Mutating a minibinder against a probable GTP pyrophosphokinase

The target was a probable GTP pyrophosphokinase from Rhodobacterales.

Target sequence: MGQIGKAFELALAAHAGQSDRAGAPYIGHVARVAASIPDGPDAETAQVVALLHDVVEDTDVTLETIEREFGPGIAATVDALTHREDEPPEDYHARIKADPLAITVKCADLEDNSDPARLAVLPDVTRKRLEQKYAATRAALEE

Starting binder sequence: SKEEYSRRMRVIYDILEQAEKDEDEEVLIELSVALAAKHGIDPETAREIFKELIKKEPKFKKFLFKVLKEVIEEMMKQ

This is the structural model for those sequences.
């Protein structure tokens, strides 16, 4: 049985009622990231990870659930994409860079977060802070 | 009943297969909305999301068809 349908259903349920920083439903962000994954031999697995990439960070879903439902490989990549409390940005970026699949998903995530139309609706201070953050993250991943 | 549920899922699967063959965006969107609504997403909000995804990029249709096929196939096994 394919894992994309299962991942999409889990993401729908987990992010139900959540909004992004611009006030739009969070599932829209998740769907755009998954659908934007480049074609390639790992695209399907990357799409599964993209659908799940914020469920551990932003919902009650645990890595244990991800491992049980999708296997240890997908769970490890979701873990790499999950920022830990008090983790320095350099350590977080290093975990992502150690996993090529995590890099693929994170790049798609950054592209969606960096959409000028979505950033334009934010207060200037918040928008500028996020733009600087995303530029720094993009630079770190390109090293 | 289980028999009625399984029969309904088979009908929906057949509709989905025909919609994929015909590239019928309306059926695709409404089945995707039904899936989202099952999981608590407001149907009008879900409709807007899926319409925008399909409008902007043709590969989003392929993605949604794949999602729906997998979900309905699993439902038919129950």
């Amino acid at each position: 049985m394919g894992q994309i349908g299962k991942a999409f259903e889990l993401a729908l349920a987990a992010h139900a009622g959540q909004s992004d920083r611009a006030g739009a439903p969070y599932i829209g962000h998740v769907a755009r990231v998954a659908a934007s994954i480049p074609d390639g031999p790992d695209a399907e697995t990357a799409q599964v990870v993209a659908l799940l990439h914020d469920v551990v960070e932003d919902t009650d879903v645990t890595l244990e659930t991800i491992e049980r439902e999708f296997g240890p490989g997908i769970a490890a990549t979701v873990d790499a994409l999950t920022h830990r409390e008090d983790e320095p940005p350099e350590d977080y970026h290093a975990r992502i860079k150690a996993d090529p699949l995590a890099i693929t998903v994170k790049c798609a995530d950054l592209e969606d977060n960096s959409d000028p139309a979505r950033l334009a609706v934010l207060p200037d201070v918040t928008r500028k802070r996020l733009e600087q953050k995303y530029a720094a993250t993009r630079a770190a991943l390109e090293e | 009943s289980k028999e009625e549920y399984s029969r309904r899922m088979r009908v929906i699967y057949d509709i989905l297969e025909q919609a994929e063959k015909d590239e019928d965006e309306e059926v695709l969107i409404e089945l995707s909305v039904a899936l989202a609504a099952k999981h608590g997403i407001d149907p009008e909000t879900a409709r807007e999301i899926f319409k925008e995804l399909i409008k902007k990029e043709p590969k989003f249709k392929k993605f949604l068809f794949k999602v729906l096929k997998e979900v309905i196939e699993e439902m038919m096994k129950q």

All structures and effects on binding described here were computed rather than measured, and may be mistaken.

Candidate 1. The mutations p.Leu35Phe and p.Phe63Leu altered two hydrophobic binder residues. Leu35, in helix 2, had touched target Phe8, Glu9 and Leu12, and Phe63, in helix 4, target Ile4, Phe8, Ala34, Gln47 and Leu51. The candidate ranked worse than the starting design and was dropped. Phe35 kept only target Glu9, and Leu63 only target Ile4. Poorer coverage of the target's hydrophobic surface was a likely cause, though either mutation could have been responsible.

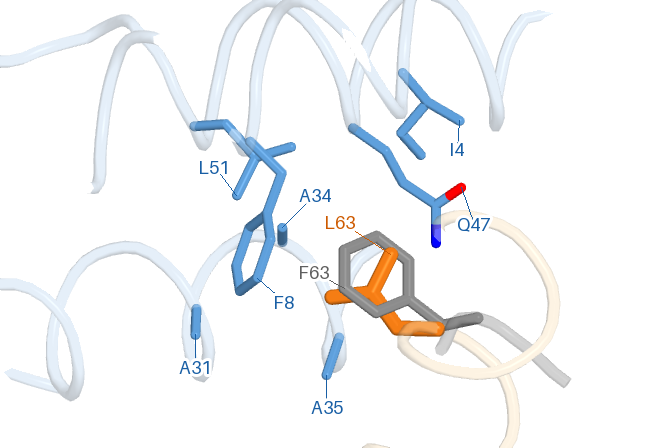
The mutation p.Phe63Leu, with the old side chain gray, the new one orange, and target residues including Ile4, Phe8 and Gln47 blue. These views use one predicted model apiece and draw its polar contacts as dashes; only those that persist from model to model count as bonds in the text.

Candidate 2. Next came p.Phe50Val in helix 3 and p.Glu74Tyr in helix 4, where the old residues had met target Phe8 and Met1, respectively. This pair ranked worse than the starting design. Tyr74 still lay against target Met1, but Val50 made no lasting contact, probably because valine was too short to reach the target's Phe8 ring.

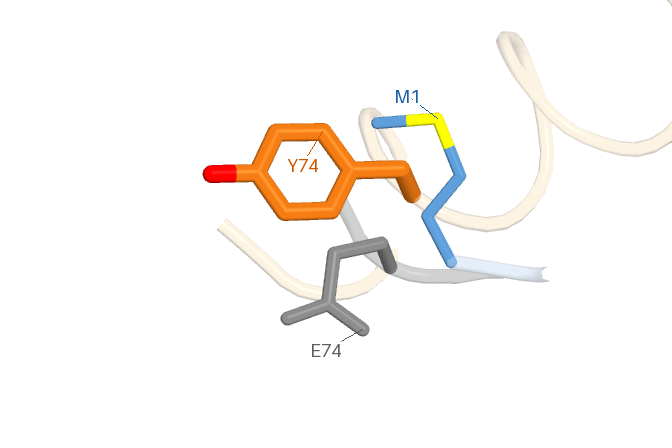
The mutation p.Glu74Tyr beside target Met1.

Candidate 3. Here p.Leu35Met replaced the leucine against target Phe8, Glu9 and Leu12, and p.Lys77Asp a helix 4 lysine that had grazed target Met1. The ranking was about unchanged, so the starting design stayed. Met35 retained target Phe8 and Leu12, while Asp77 had no regular partner. Flexible, nonpolar methionine seemed an adequate substitute for leucine.

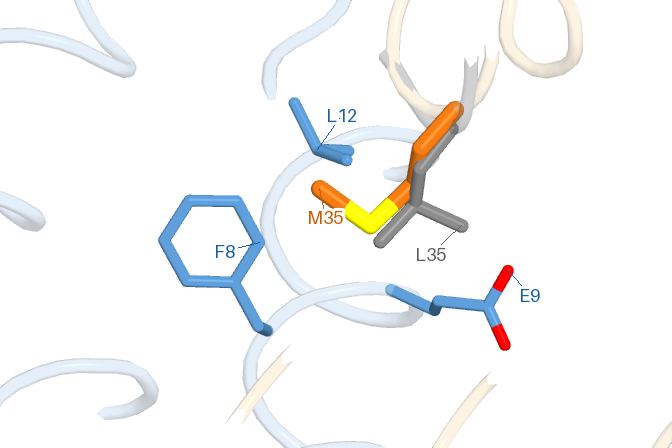
The mutation p.Leu35Met with target Phe8, Glu9 and Leu12.

Candidate 4. This candidate combined p.His39Leu and p.Phe60Tyr. His39, in helix 2, had hydrogen-bonded to target Glu9 and touched Leu12 and Ala13, while Phe60, in helix 4, had rested on target Ala35. It ranked worse than the starting design. Tyr60 added target Ser36, but Leu39 could not make the hydrogen bond, and binder Lys38 lost its salt bridge to target Glu9. Depriving that carboxylate of polar partners probably hurt.

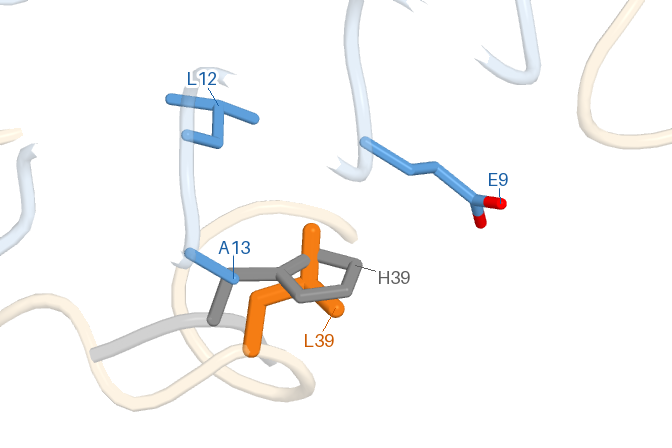
The mutation p.His39Leu with target Glu9, Leu12 and Ala13.

Candidate 5. Arginines entered through p.Glu57Arg and p.Lys66Arg. Glu57, in a binder loop, had lacked a consistent partner, whereas Lys66, in helix 4, had touched target Ile4 and formed a salt bridge with Glu44. The candidate ranked better and became the best design so far, carrying both mutations forward. Arg66 kept the lysine's contacts, and Arg57 gained none. Binder Glu70 now touched target Ile4 and no longer crowded target Glu44, so reduced repulsion may have helped.

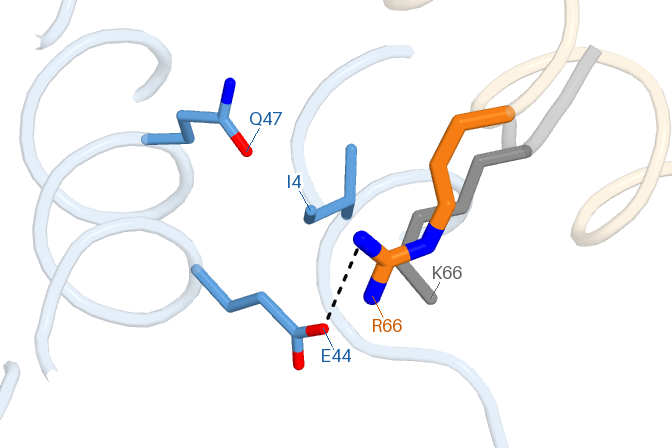
The mutation p.Lys66Arg with target Ile4, Glu44 and Gln47.

Candidate 6. With p.Lys56Asn, helix 3 gave up a lysine that had paired with target Asp115 while lying near positive Arg32; p.Val67Met replaced a helix 4 valine against target Phe8. The result ranked far worse than the best design so far. Asn56 lost touch with the target, while Met67 reached target Ile4, Phe8 and Leu51. The missing salt bridge, or crowding by methionine, may have outweighed the added contacts.

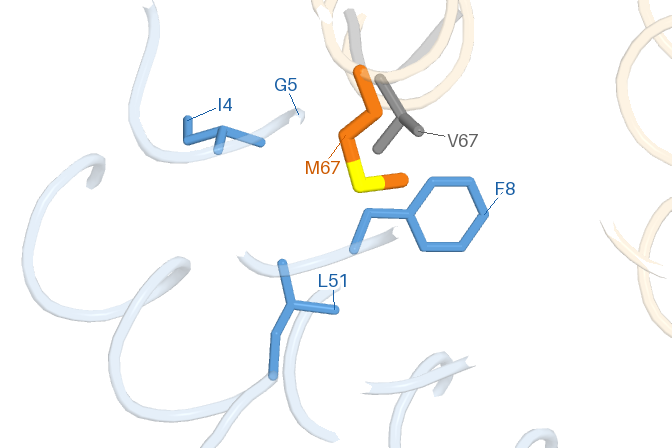
The mutation p.Val67Met among target Ile4, Gly5, Phe8 and Leu51.

Candidate 7. The mutations were p.His39Phe and p.Glu70His. His39 had hydrogen-bonded to target Glu9, and Glu70, in helix 4, to the backbone of target Gln3, Ile4 and Gly5. This candidate ranked far worse. Its placement on the target was too uncertain to assign contacts. On chemical grounds, phenylalanine could not replace histidine's hydrogen bond, and histidine probably suited the exposed backbone NH groups at the start of the target helix less well than glutamate.

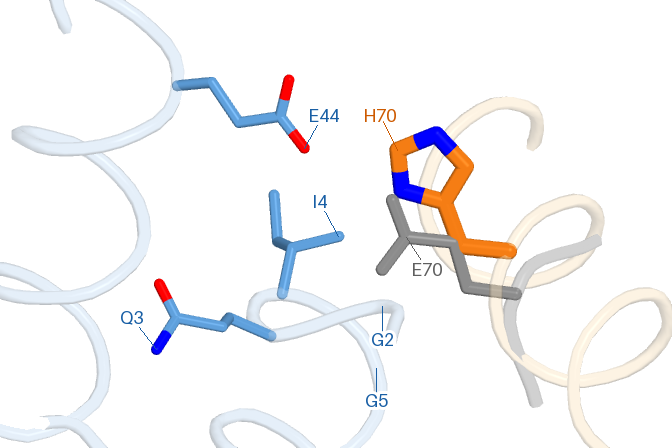
The mutation p.Glu70His with target Gly2, Gln3, Ile4, Gly5 and Glu44.

Candidate 8. In helix 4, p.Phe60Ile replaced a ring against target Ala35 and Ser36, and p.Glu74Met a glutamate that had only brushed target Met1. Together they ranked worse. Met74 reached target Gly5 and Lys6, but Ile60 kept only target Ala35. Branched isoleucine may have covered this patch of small residues less well than a broad ring.

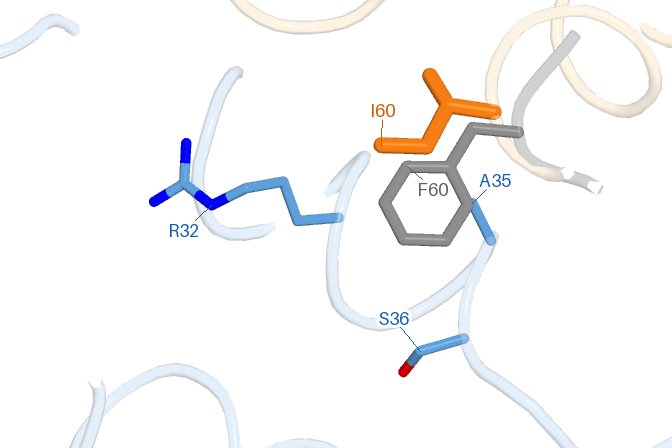
The mutation p.Phe60Ile with target Arg32, Ala35 and Ser36.

Candidate 9. The mutation p.His39Asp altered a hydrogen-bond partner of target Glu9, and p.Lys59Arg a helix 4 lysine that had touched target Ser36 and bonded to the Ile37 backbone. The candidate ranked far worse, with no reliable binding arrangement predicted. Repulsion between Asp39 and target Glu9 was plausible, but there were no contacts to confirm it or to show what Arg59 did.

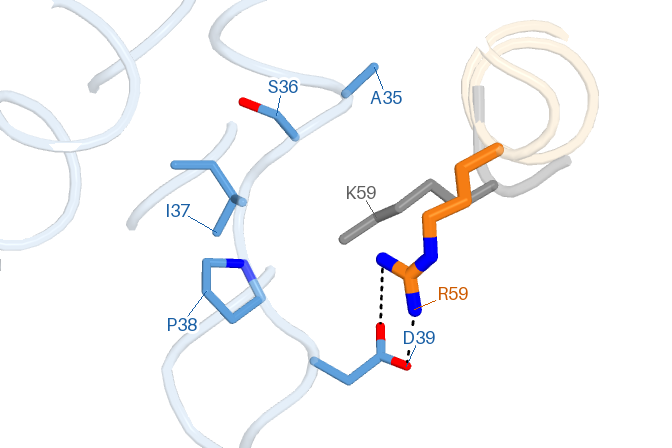
The mutation p.Lys59Arg near target Ser36, Ile37, Pro38 and Asp39.

Candidate 10. Here p.Lys59Glu reversed the charge of the residue bonded to the target's Ile37 backbone, and p.Val67Ile enlarged the valine against target Phe8. This combination ranked far worse. Ile67 touched target Ile4 and Phe8, but Glu59 disengaged. Glutamate could not donate a hydrogen bond to a backbone carbonyl, and nearby target Asp39 may have repelled it.

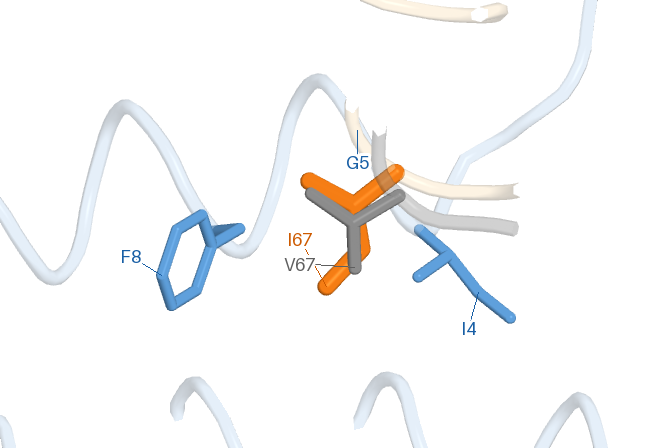
The mutation p.Val67Ile with target Ile4, Gly5 and Phe8.

Candidate 11. The pair p.Lys59Val and p.Glu74Pro replaced the lysine at target Ser36 and Ile37 and the glutamate skimming target Met1. It ranked worse than the best design so far. Val59 merely grazed target Ala35, and Pro74 lay against target Met1. Losing the hydrogen bond to the target's backbone probably mattered, although proline may also have disturbed helix 4.

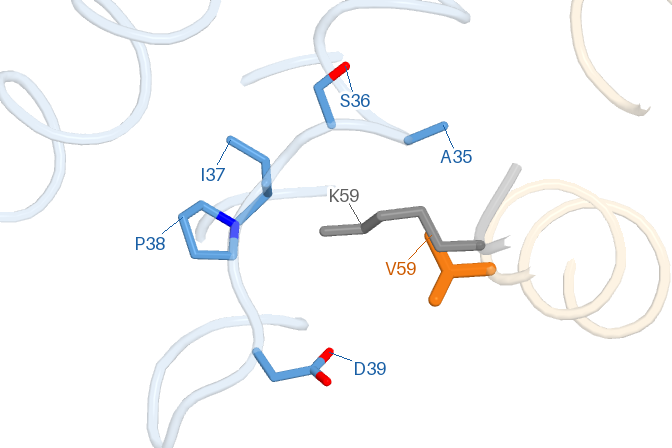
The mutation p.Lys59Val near target Ala35, Ser36 and Ile37.

Candidate 12. This candidate carried p.Lys38His, p.Val71Ile and p.Lys77Met. Lys38, in helix 2, had formed a salt bridge with target Glu9; in helix 4, Val71 had touched target Gly5 and Glu9, and Lys77 had brushed target Met1. It ranked far worse. Ile71 kept the valine's partners, while His38 and Met77 had no lasting ones. The lost salt bridge was a likely cause, as histidine is shorter than lysine and mostly uncharged, but no mutation was tested alone.

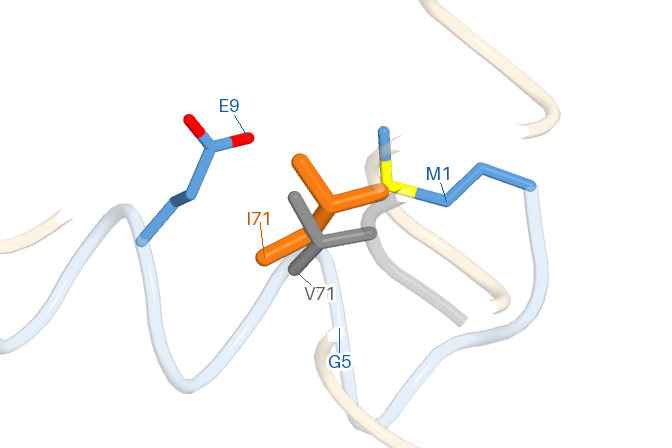
The mutation p.Val71Ile with target Met1, Gly5 and Glu9.

Candidate 13. Neighbors in helix 4 changed through p.Phe63Leu and p.Leu64Ile. Phe63 had by now been touching target Ala34, Ala35, Gln47 and Leu51, while Leu64 had no regular partner. The pair ranked better, and both entered the best design so far. Leu63 kept target Ala34 and Gln47, Ile64 reached target Phe8, and binder Ile41 gained target Leu12 and Ala16. Since p.Phe63Leu had also appeared in the worse-ranked candidate 1, the accompanying mutation evidently mattered; here the neighbors may have fitted the hydrophobic surface better together.

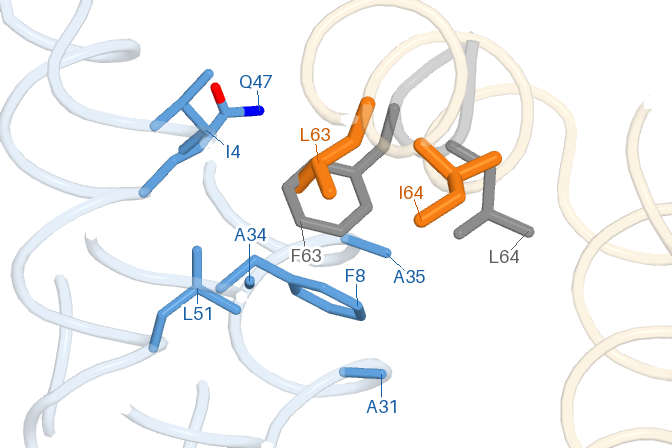
The mutations p.Phe63Leu and p.Leu64Ile with target Phe8, Ala34, Ala35, Gln47 and Leu51.

Candidate 14. The mutation p.Phe50Leu replaced a ring against target Phe8, and p.Arg66Gln the arginine that had touched target Ile4 and paired with Glu44. The candidate ranked far worse. Neither new residue stayed in contact with the target. Binder Arg57 gained a salt bridge to target Asp112, which apparently could not offset the lost aromatic contact and charge pair.

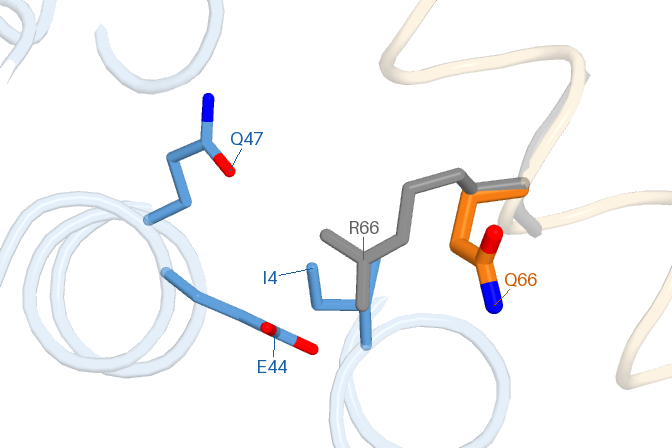
The mutation p.Arg66Gln with target Ile4, Glu44 and Gln47.

Candidate 15. The mutations p.His39Tyr, p.Ile41Tyr and p.Glu74Arg came together. His39 had bonded to target Glu9 and touched Leu12 and Ala13, binder loop residue Ile41 had met target Leu12, Ala16 and Ile27, and Glu74 had touched target Met1. Ranking better, this became the best design so far, with all three retained. Both tyrosines preserved their predecessors' contacts, including the hydrogen bond to target Glu9, and Tyr41 added hydrogen bonds to the backbone of target Leu12 and Ala16. Arg74 lay against target Lys6 and formed a salt bridge with Glu9. Adding polar bonds while preserving packing probably helped, though the credit could not be divided.

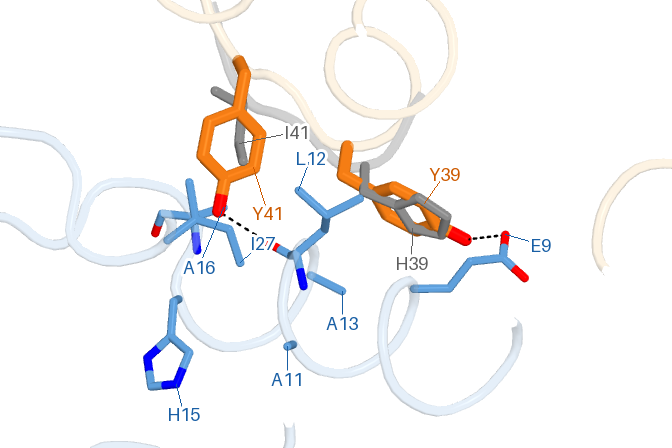
The mutations p.His39Tyr and p.Ile41Tyr with target Glu9, Leu12, Ala13, Ala16 and Ile27.

Candidate 16. Here p.Phe50Leu, at the contact with target Phe8, accompanied p.Arg74Val, at the contact with target Lys6 and Glu9. The result ranked worse. Leu50 again fell out of contact, and Val74 touched only target Met1. The likely costs were the lost ring contact and the lost salt bridge to target Glu9.

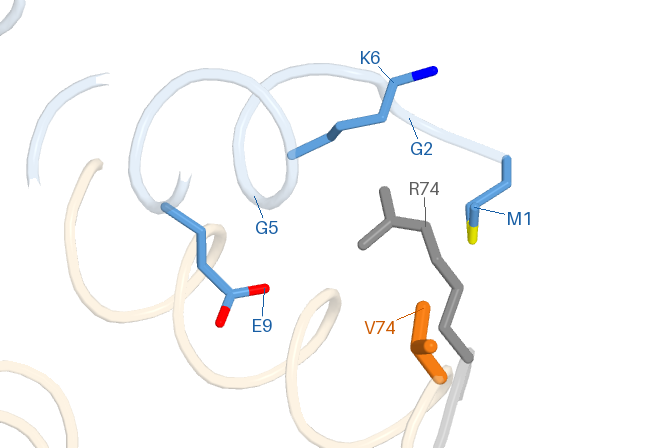
The mutation p.Arg74Val with target Met1, Lys6 and Glu9.

Candidate 17. Helix 4 received p.Lys59Asp, p.Phe60Leu and p.Val67Ile. Lys59 had bonded to the target's Ile37 backbone, Phe60 had covered target Phe8, Ala31 and Ala35, and Val67 had met target Ile4, Gly5 and Phe8. This set ranked far worse. Asp59 only brushed target Ala35, Leu60 touched target Arg32 and Ala35, and Ile67 lost target Gly5. As in candidate 10, an acid replacing a hydrogen-bond donor was a likely cause, although both candidates also shared Ile67.

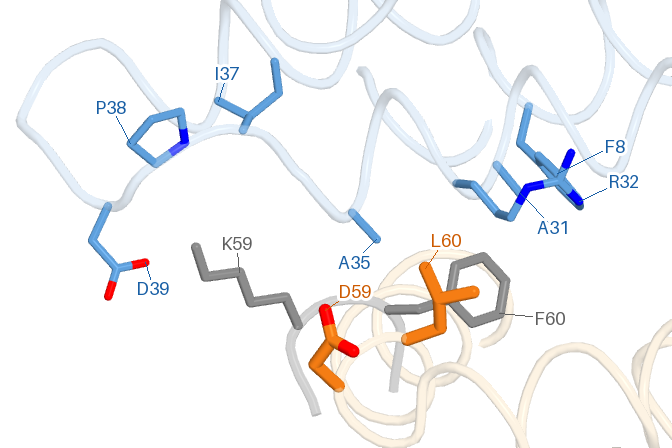
The mutations p.Phe60Leu and p.Lys59Asp with target Phe8, Arg32, Ala35, Ile37 and Asp39.

Candidate 15 was the best design overall. It ranked far better than the start, had a confidently predicted interface, and carried p.His39Tyr, p.Ile41Tyr, p.Glu57Arg, p.Phe63Leu, p.Leu64Ile, p.Lys66Arg and p.Glu74Arg.

Final binder sequence: SKEEYSRRMRVIYDILEQAEKDEDEEVLIELSVALAAKYGYDPETAREIFKELIKKRPKFKKLIFRVLKEVIERMMKQ

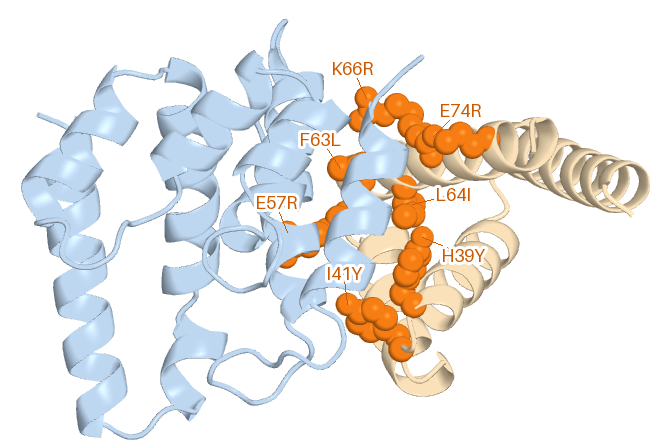
The final complex, with the target pale blue, the binder pale orange, and side chains that differ from the start as orange spheres.

The predictions favored a binder that surrounded target Phe8 and its hydrophobic neighbors with nonpolar side chains: leucine or methionine at 35, phenylalanine at 50 and 60, Leu63 together with Ile64, and valine at 67. Around that center, they favored matched polar partners. Target Glu9 took binder Lys38, Arg74 and a hydrogen-bonding ring at 39, and target Glu44 took binder Arg66. The target's backbone was met by binder Tyr41 at Leu12 and Ala16, binder Lys59 at Ile37, and binder Glu70 at Ile4 and Gly5.

Because mutations always came in groups, each preference remained an inference. With that caution, the predictions argued against removing the binder's rings at 50 or 60, enlarging Val67, placing a nonpolar or acidic residue at 39, replacing Lys59 or Glu70, and giving up the positive charges at 38, 56, 66 or 74.